# Editing a minibinder against a Bacillota hydantoin racemase

The target was a hydantoin racemase from Bacillota, and the binder was an 85-residue helical miniprotein. All structures and binding effects described here were computed, not measured.

Target sequence: MYKIGLVRVLSNFDKNFMNSHGRIIEKNFPNIEVESMAIKDQSEGIHDEETEIIAIPKIIELVKENYTDKDAVIISCAGDPALQELRKEVKVPVIGAGESASLVSKIYGKKVGVVGITKKVPKSYKMIIGDDIVGKPYIEGIENTLDLMKDFGRERALKHCHNLKSLGAEVLVFACTGLSTIKIAPYIEKEIGLKVVDCVYAEGLMAYGACIRRNFYEKIK

Starting binder: GPTLDQFYELYRKFRKANLKPSPDQYPETLAEAKKHLKQAIELEKEMLENGDSEEDIQLLRVLKGQIQAKIEEIKRKMAKAAAAQ

The predicted pose of the binder on its target:
């Protein structure tokens, strides 16, 4: 049984919501147990530079105090806050949602359509995918991921994804984490005909890979 | 439907009444958040009585959880400000 520590970068009292990423990963990857914890005093999450700056030390403290005995750690936010800082501070593998989604997208295509909410592309997407990003990286007329649960939001998401496909996108990648993005991914795949890389899928895959690496080599012996 | 429209309206109101209050605004911000929490509780009850989808009810519960977290965050800031005086 591999043990993963997952960091949520928002404070919310709904335990089902806060545990949702970890439960999805546990259900879809074998021999995985995920403990989820949230940073404190972050009810608005991370949505700009200021909220990211105040979150980073809280993320580092949470992991150093609670997760150093884990087989891997996940920072479950597409912005990958504190990712590089944590890798310098702990010995366990640290997995970022945005880095994972960017890397996994390369399995499915070269030209990438980015499906985000804000005009700013997370740093890992720019660094890893770069000039292979086609079109606008965000859905117009959407203020938050909750809009994707409504007919108008789904229609705008489909319009955006059709446009990305017409511009040459071979794979679609979400640039945010959320329950609504996970739920619409298969709908978009069906309607658009391109593979969609969701952040929770990608971070789970990469964390699972990190967990099994040592055992894979031991079994070869 | 009408409960989902009420959810959207509540979400928009809560989102606008947000971020960065100065310490002299904490009591008003707390009172506003408590008002939004009451509205979320009442709407959750209505959604359950209507047999609304689990998906829609979960969206409201996430909003309720965010409001609860905001309330506790403001309370801690008020306590910290009082201790510093």
């Amino acid at each position: 049984m591999y043990k993963i520590g997952l960091v949520r970068v928002l404070s919310n009292f709904d335990k089902n919501f806060m545990n949702s990423h970890g439960r999805i990963i546990e259900k879809n990857f074998p021999n995985i147990e995920v403990e989820s914890m949230a940073i404190k005093d972050q009810s608005e999450g991370i949505h700009d530079e200021e909220t990211e700056i105040i979150a980073i030390p809280k993320i580092i403290e949470l992991v150093k105090e609670n997760y150093t005995d884990k087989d891997a750690v996940i920072i479950s936010c597409a912005g990958d806050p504190a990712l590089q800082e944590l890798r310098k501070e702990v010995k366990v593998p640290v997995i970022g949602a945005g880095e994972s989604a960017s890397l996994v997208s390369k399995i499915y295509g070269k030209k990438v359509g980015v499906v985000g909410i804000t005009k700013k592309v997370p740093k890992s997407y720019k660094m890893i995918i770069g000039d292979d990003i086609v079109g606008k990286p965000y859905i117009e007329g959407i203020e938050n991921t909750l809009d994707l649960m409504k007919d108008f939001g789904r229609e705008r998401a489909l319009k955006h994804c059709h446009n990305l496909k017409s511009l040459g996108a071979e794979v679609l990648v979400f640039a945010c984490t959320g329950l609504s993005t996970i739920k619409i991914a298969p709908y978009i795949e069906k309607e658009i005909g391109l593979k969609v890389v969701d952040c929770v899928y990608a971070e789970g895959l990469m964390a699972y890979g990190a967990c099994i690496r040592r055992n894979f080599y031991e079994k070869i012996k | 439907g009408p409960t989902l429209d009420q959810f959207y309206e509540l979400y928009r109101k809560f989102r606008k009444a947000n971020l960065k209050p100065s310490p002299d605004q904490y009591p008003e911000t707390l009172a506003e958040a408590k008002k939004h929490l009451k509205q979320a509780i009442e709407l959750e009850k209505e959604m359950l009585e209507n047999g609304d989808s689990e998906e829609d009810i979960q969206l409201l519960r996430v909003l309720k959880g965010q409001i609860q977290a905001k309330i506790e965050e403001i309370k801690r800031k008020m306590a910290k400000a009082a201790a510093a005086q």

The site was built largely from three stretches of the target: Ser11 to Phe17, the acidic region from Asp41 to Glu50, and Glu143 to Lys150. The binder's third helix lay across the first two, and its first helix met the last.

## 1. Arg76 to His

Provided Arg76 was changed to His, the binder's hold on the target was predicted to tighten. The arginine, on helix 3, had formed a salt bridge with target Asp41. Histidine hydrogen-bonded to that aspartate and packed against it, while binder Ala69 gained packing on target Ser43. The compact ring may have allowed a closer fit. This mutant became the running best.

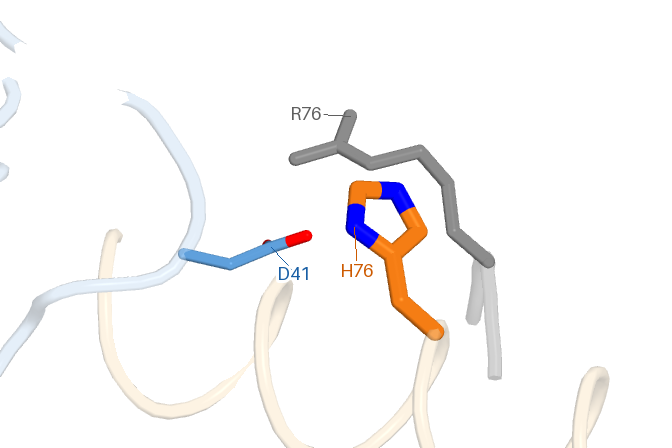
Arg76 to His beside target Asp41, with the old side chain in gray, the new one in orange and target residues in blue. Throughout, dashed lines are the polar contacts of just the one model drawn; the text follows the consensus of the predictions, so the two can differ.

## 2. Glu73 to Leu

The binder bearing Glu73 to Leu engaged the target less tightly in the model than the running best did. On helix 3, the glutamate had packed on target Asp41 and hydrogen-bonded to both the backbone and side chain of Ser43. Leucine kept the packing but had no polar tip for those bonds, which probably explained the loss. Binder Tyr8 also lost its packing on target Leu146.

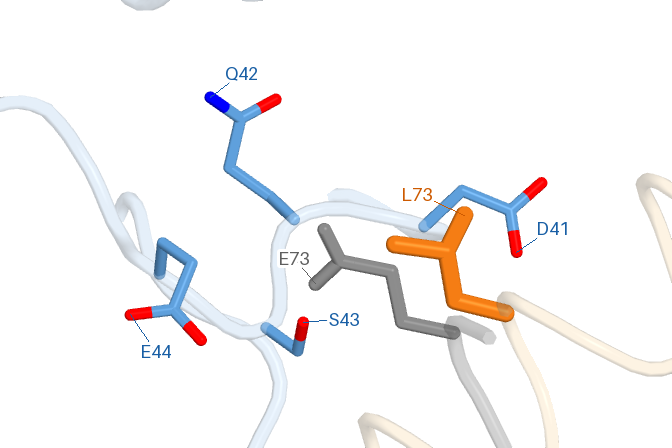
Glu73 to Leu, with target Asp41, Gln42, Ser43 and Glu44.

## 3. Gln66 to Ser, Glu72 to Gln, Lys80 to Arg

Following these three helix 3 edits, the binder was predicted to bind more strongly. Ser66 gave up the glutamine's hydrogen bond to the backbone of target Ser43, and Gln72 packed on target Phe13 as the glutamate had. Arg80 formed a salt bridge with target Asp41, where lysine had made no lasting contact.

The new bridge and one less negative charge near an acidic surface were both plausible benefits, but neither was tested alone. All three edits joined His76 in the running best.

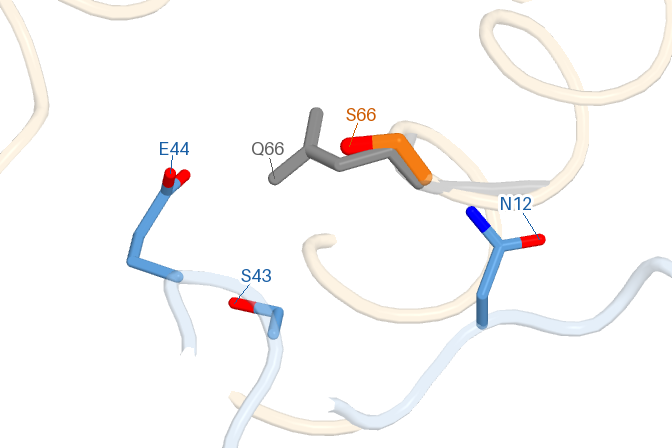
Gln66 to Ser, with target Asn12, Ser43 and Glu44.

## 4. Arg15 to Met, Arg61 to Ala, Val62 to Asp

With these edits present, the predicted hold loosened sharply, and no reliable binding arrangement emerged. Arg15, on helix 1, had formed a salt bridge with target Glu44 and packed on Asn144. On helix 3, Arg61 had only grazed target Asp14, but Val62 had rested on Phe17 and Leu146. Losing the bridge or putting a charge on that hydrophobic patch could each have been costly.

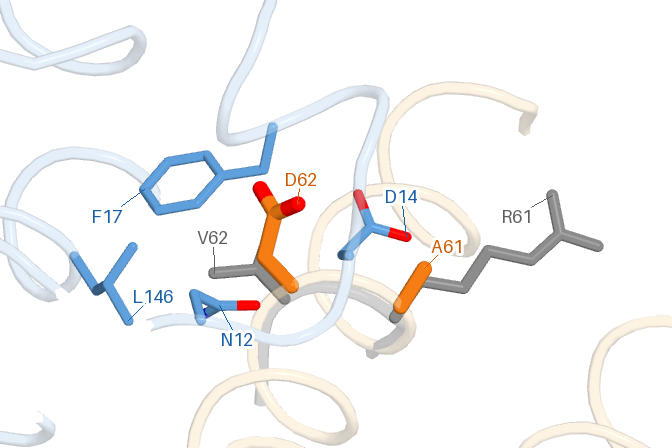
Val62 to Asp and Arg61 to Ala, overlaid on the earlier design's pose, with target Asn12, Asp14, Phe17 and Leu146.

## 5. Gly65 to Ser

The mutant bearing Gly65 to Ser was predicted to engage the target far less tightly than the running best. The glycine, on helix 3, had made a backbone-to-backbone hydrogen bond with target Phe13. Serine replaced it with packing on Phe13 and Asp14. Binder Ser66 gained a hydrogen bond to target Asn12, but binder Ala69 lost its contact with Ser11. Even a small side chain apparently kept the two backbones apart.

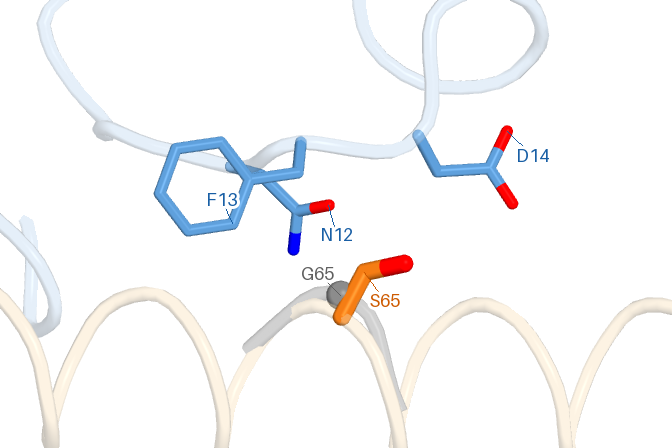
Gly65 to Ser, with target Asn12, Phe13 and Asp14.

## 6. Arg15 to Ile, Ser66 to Lys, Glu73 to Gln

After these edits, computed binding was much weaker. Ile15 lost the arginine's contacts with target Glu44 and Asn144, while Lys66, like serine, only brushed Asn12 and Ser43. Gln73 kept the hydrogen bonds to target Ser43 and added one to Glu44, but no longer packed on Asp41. Binder Lys70 also lost its packing on Ser43. Keeping the Ser43 bonds was therefore not enough, though the blame could not be assigned to one edit.

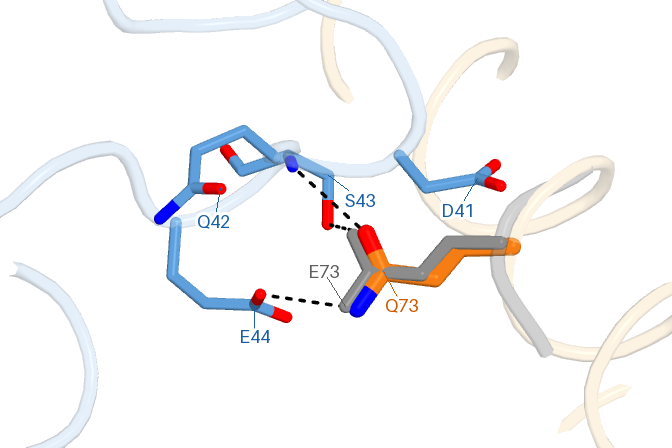
Glu73 to Gln, with target Asp41, Gln42, Ser43 and Glu44.

## 7. Glu73 to Asn

Once Glu73 became Asn, the modelled hold loosened. Asparagine still packed on target Asp41 but lost the Ser43 hydrogen bonds, probably because it was one carbon too short. Helix 1 changed too: binder Phe7 and Tyr11 gained packing around target Leu146, but binder Asp5 lost its salt bridge with Lys150 and Tyr8 its hydrogen bonds to Asp147.

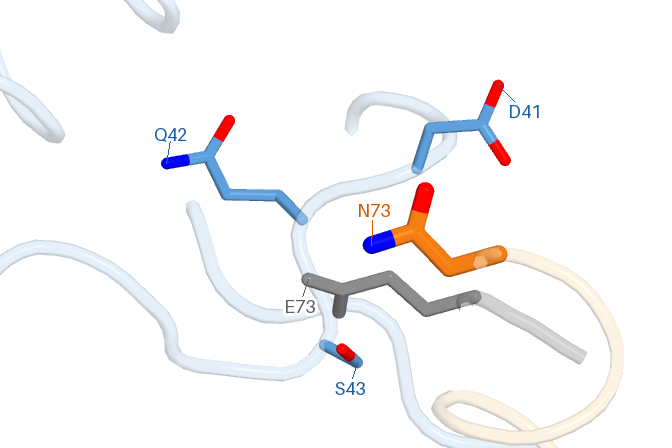
Glu73 to Asn, with target Asp41, Gln42 and Ser43.

## 8. Leu63 to Val

The binder bearing Leu63 to Val was expected to engage the target about as tightly as the running best did. Both side chains at this helix 3 position only skimmed target Leu146, so shortening it probably cost little. Small contact gains by binder Arg12 and Arg15 brought no clear benefit, and the edit was not kept.

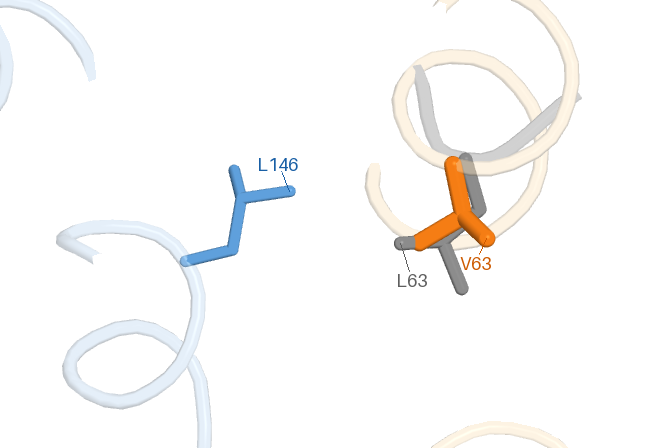
Leu63 to Val beside target Leu146.

## 9. Gln58 to Val

Following Gln58 to Val, the binder was predicted to bind about as strongly as before. In the running best, this helix 3 glutamine had only brushed target Asp14, Asn16 and Phe17, and valine was just as loosely in touch with Met149. The position appeared peripheral, and Gln58 stayed.

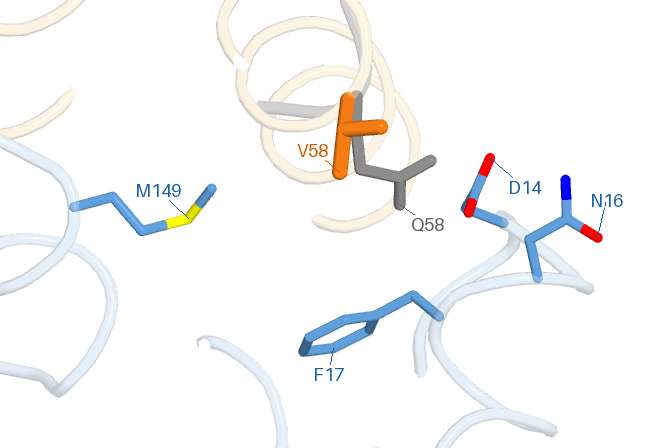
Gln58 to Val, with target Asp14, Asn16, Phe17 and Met149.

## 10. Arg15 to Pro, Arg61 to Gln, Glu73 to Ala

With these three edits in place, the predicted hold loosened greatly, and the binder could not be placed with confidence. Pro15 could not form the salt bridge to target Glu44 and may have distorted helix 1. Ala73 lacked the side chain needed to hydrogen-bond to target Ser43. Arg61 had contributed little contact, but the effects were not separated.

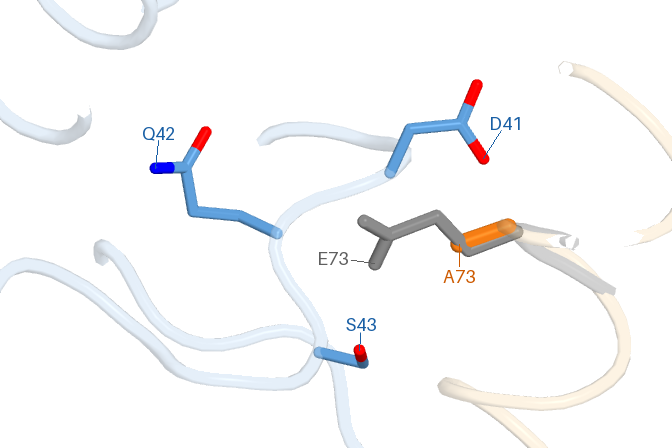
Glu73 to Ala, overlaid on the earlier design's pose, with target Asp41, Gln42 and Ser43.

## 11. Glu73 to Val

The binder bearing Glu73 to Val engaged the target far less tightly in the model than the running best did. Valine kept the packing on target Asp41 but lost the Ser43 bonds, and the binder shifted on the target. As with asparagine, binder Asp5 and Tyr8 lost their polar links to target Lys150 and Asp147. Valine's branched shape, which suits helices poorly, may have added to the cost.

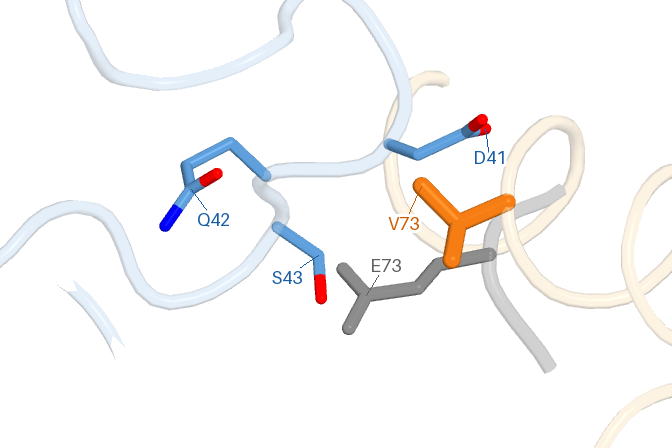
Glu73 to Val, with target Asp41, Gln42 and Ser43.

## 12. Glu55 to Asp, Leu60 to Ile, Ser66 to Gln

Following these helix 3 edits, the binder was predicted to bind more weakly. Asp55 gained a salt bridge with target Lys183, where glutamate had only grazed Met149 and Arg154. Position 60 stayed clear of the target, and the restored Gln66 touched it only lightly.

On helix 1, Tyr8 traded its hydrogen bonds to target Asp147 for one to the Leu146 backbone, and Arg12 lost its bridge to Asp147. Those losses may have outweighed the gains, though the contacts did not reveal which edit caused them.

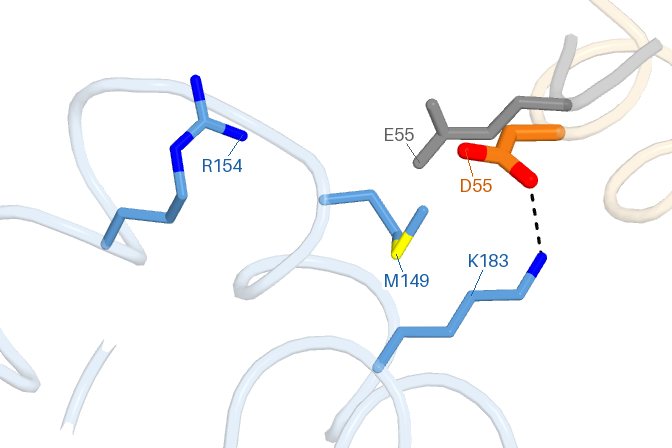
Glu55 to Asp, with target Met149, Arg154 and Lys183.

## 13. Tyr8 to Met, Gln68 to Glu, Ala69 to Arg

When these edits were present, the computed hold loosened drastically, leaving no trustworthy model of the complex. Tyr8 had packed on target Leu146, Asp147 and Lys150 and hydrogen-bonded to Asp147, but methionine offered neither ring nor hydroxyl. On helix 3, Glu68 added charge where glutamine had packed on target Phe13. Arg69 put a long side chain where alanine had nestled among target Ser11, Phe13 and Ser43. Any of these could have contributed.

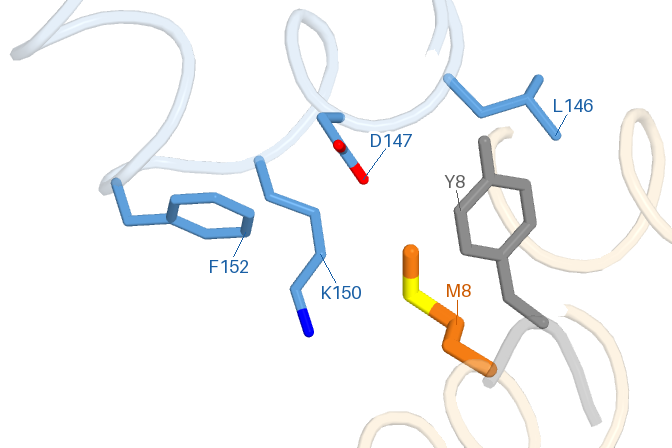
Tyr8 to Met, with target Leu146, Asp147, Lys150 and Phe152.

## 14. Tyr8 to Arg, Lys16 to Met, Val62 to Arg

The mutant bearing these edits was predicted to engage the target far less tightly than the running best, with no dependable placement. Arg8 replaced the aromatic ring with a positive charge near target Lys150. Met16 could not keep the lysine's salt bridge from helix 1 to target Glu143. Arg62 brought bulk and charge to the patch at target Phe17 and Leu146. All three were plausible liabilities.

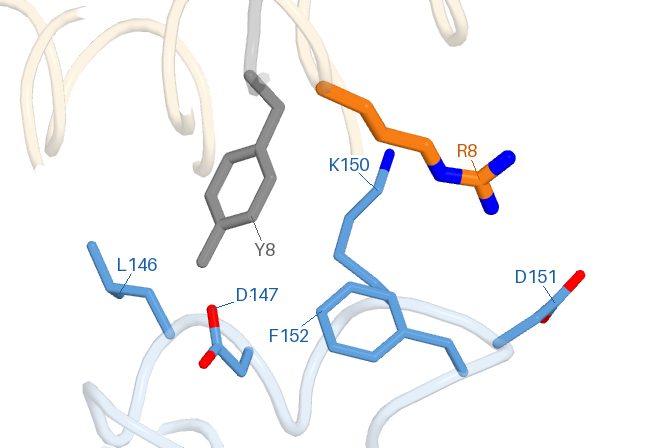
Tyr8 to Arg, overlaid on the earlier design's pose, with target Leu146, Asp147, Lys150, Asp151 and Phe152.

## 15. Ala69 to Leu

After Ala69 to Leu, predicted binding was much weaker. Leucine packed on the same target residues as alanine: Ser11, Phe13 and Ser43. However, binder Gly65 lost its backbone bond to Phe13, Lys70 its packing on Ser43, and His76 its hydrogen bond to Asp41. Binder Glu73 also ended up close to the like-charged Asp41. The larger side chain seemed to wedge helix 3 out of position.

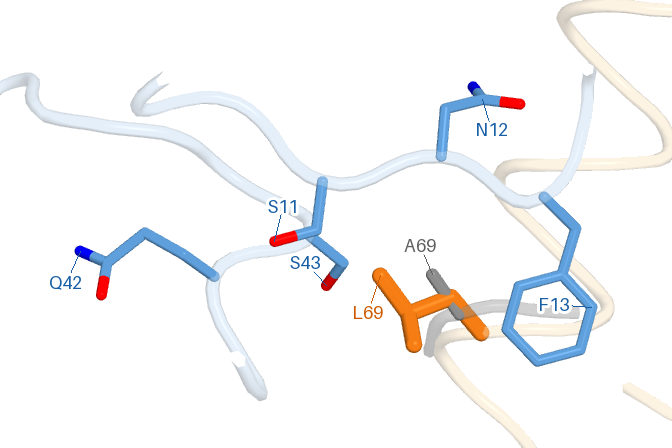
Ala69 to Leu, with target Ser11, Asn12, Phe13, Gln42 and Ser43.

## 16. Glu9 to Tyr, Ala69 to Gln, Glu73 to Ser

Given these edits, the predicted hold loosened severely, and the binder's placement was uncertain. Glu9, on helix 1, had only brushed target Phe152. Gln69 probably crowded the space that suited alanine, and Ser73 was likely too short to reach target Ser43. Their individual shares remained unknown.

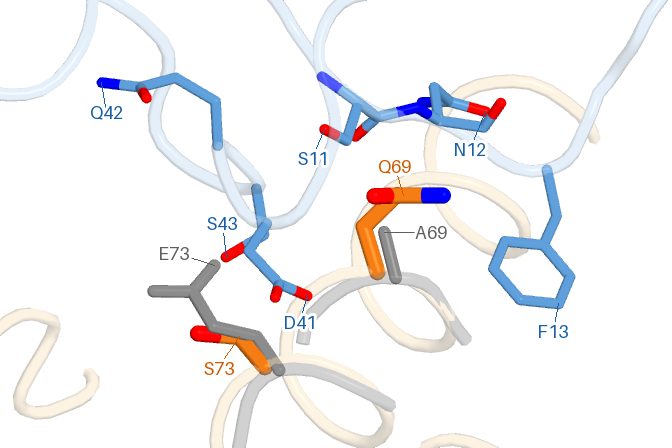
Ala69 to Gln and Glu73 to Ser, overlaid on the earlier design's pose, with target Ser11, Asn12, Phe13, Asp41, Gln42 and Ser43.

## What this target wanted from a binder

The best design was mutant 3, carrying Gln66 to Ser, Glu72 to Gln, Arg76 to His and Lys80 to Arg. It was predicted to bind better than the starting design, with a confidently modelled interface.

Final binder: GPTLDQFYELYRKFRKANLKPSPDQYPETLAEAKKHLKQAIELEKEMLENGDSEEDIQLLRVLKGSIQAKIQEIKHKMARAAAAQ

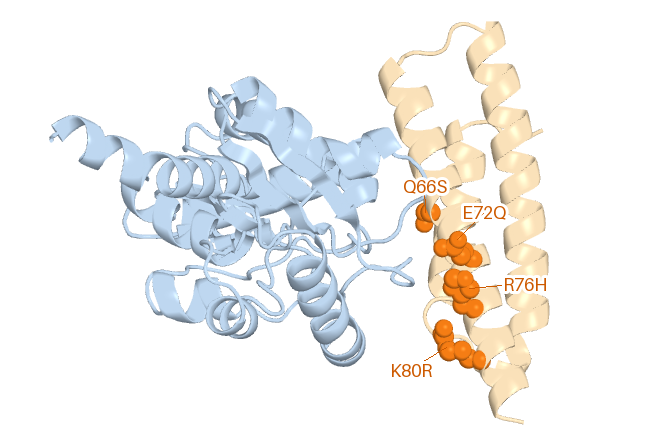
The final complex, with the target in pale blue, the binder in pale orange and side chains that differ from the start as orange spheres.

The predictions favored a close-fitting helix 3, with binder Gly65 and Ala69 leaving room for the target loop around Phe13. They favored the long, polar Glu73 for bonding to target Ser43, and His76 against Asp41. Arg80 also reached Asp41, although its benefit was never isolated.

The models also favored keeping hydrophobic Val62 on target Phe17 and Leu146, aromatic Tyr8 at Asp147, and positive Arg15 and Lys16 opposite Glu44 and Glu143. That evidence was weaker, since these positions changed only in combination. Binder positions 58 and 63 tolerated valine without gain.

The clearest things to avoid were added bulk at binder positions 65 and 69, and a short or nonpolar side chain at 73. A new contact at the edge was no guarantee of better predicted binding when central hydrogen bonds were lost with it.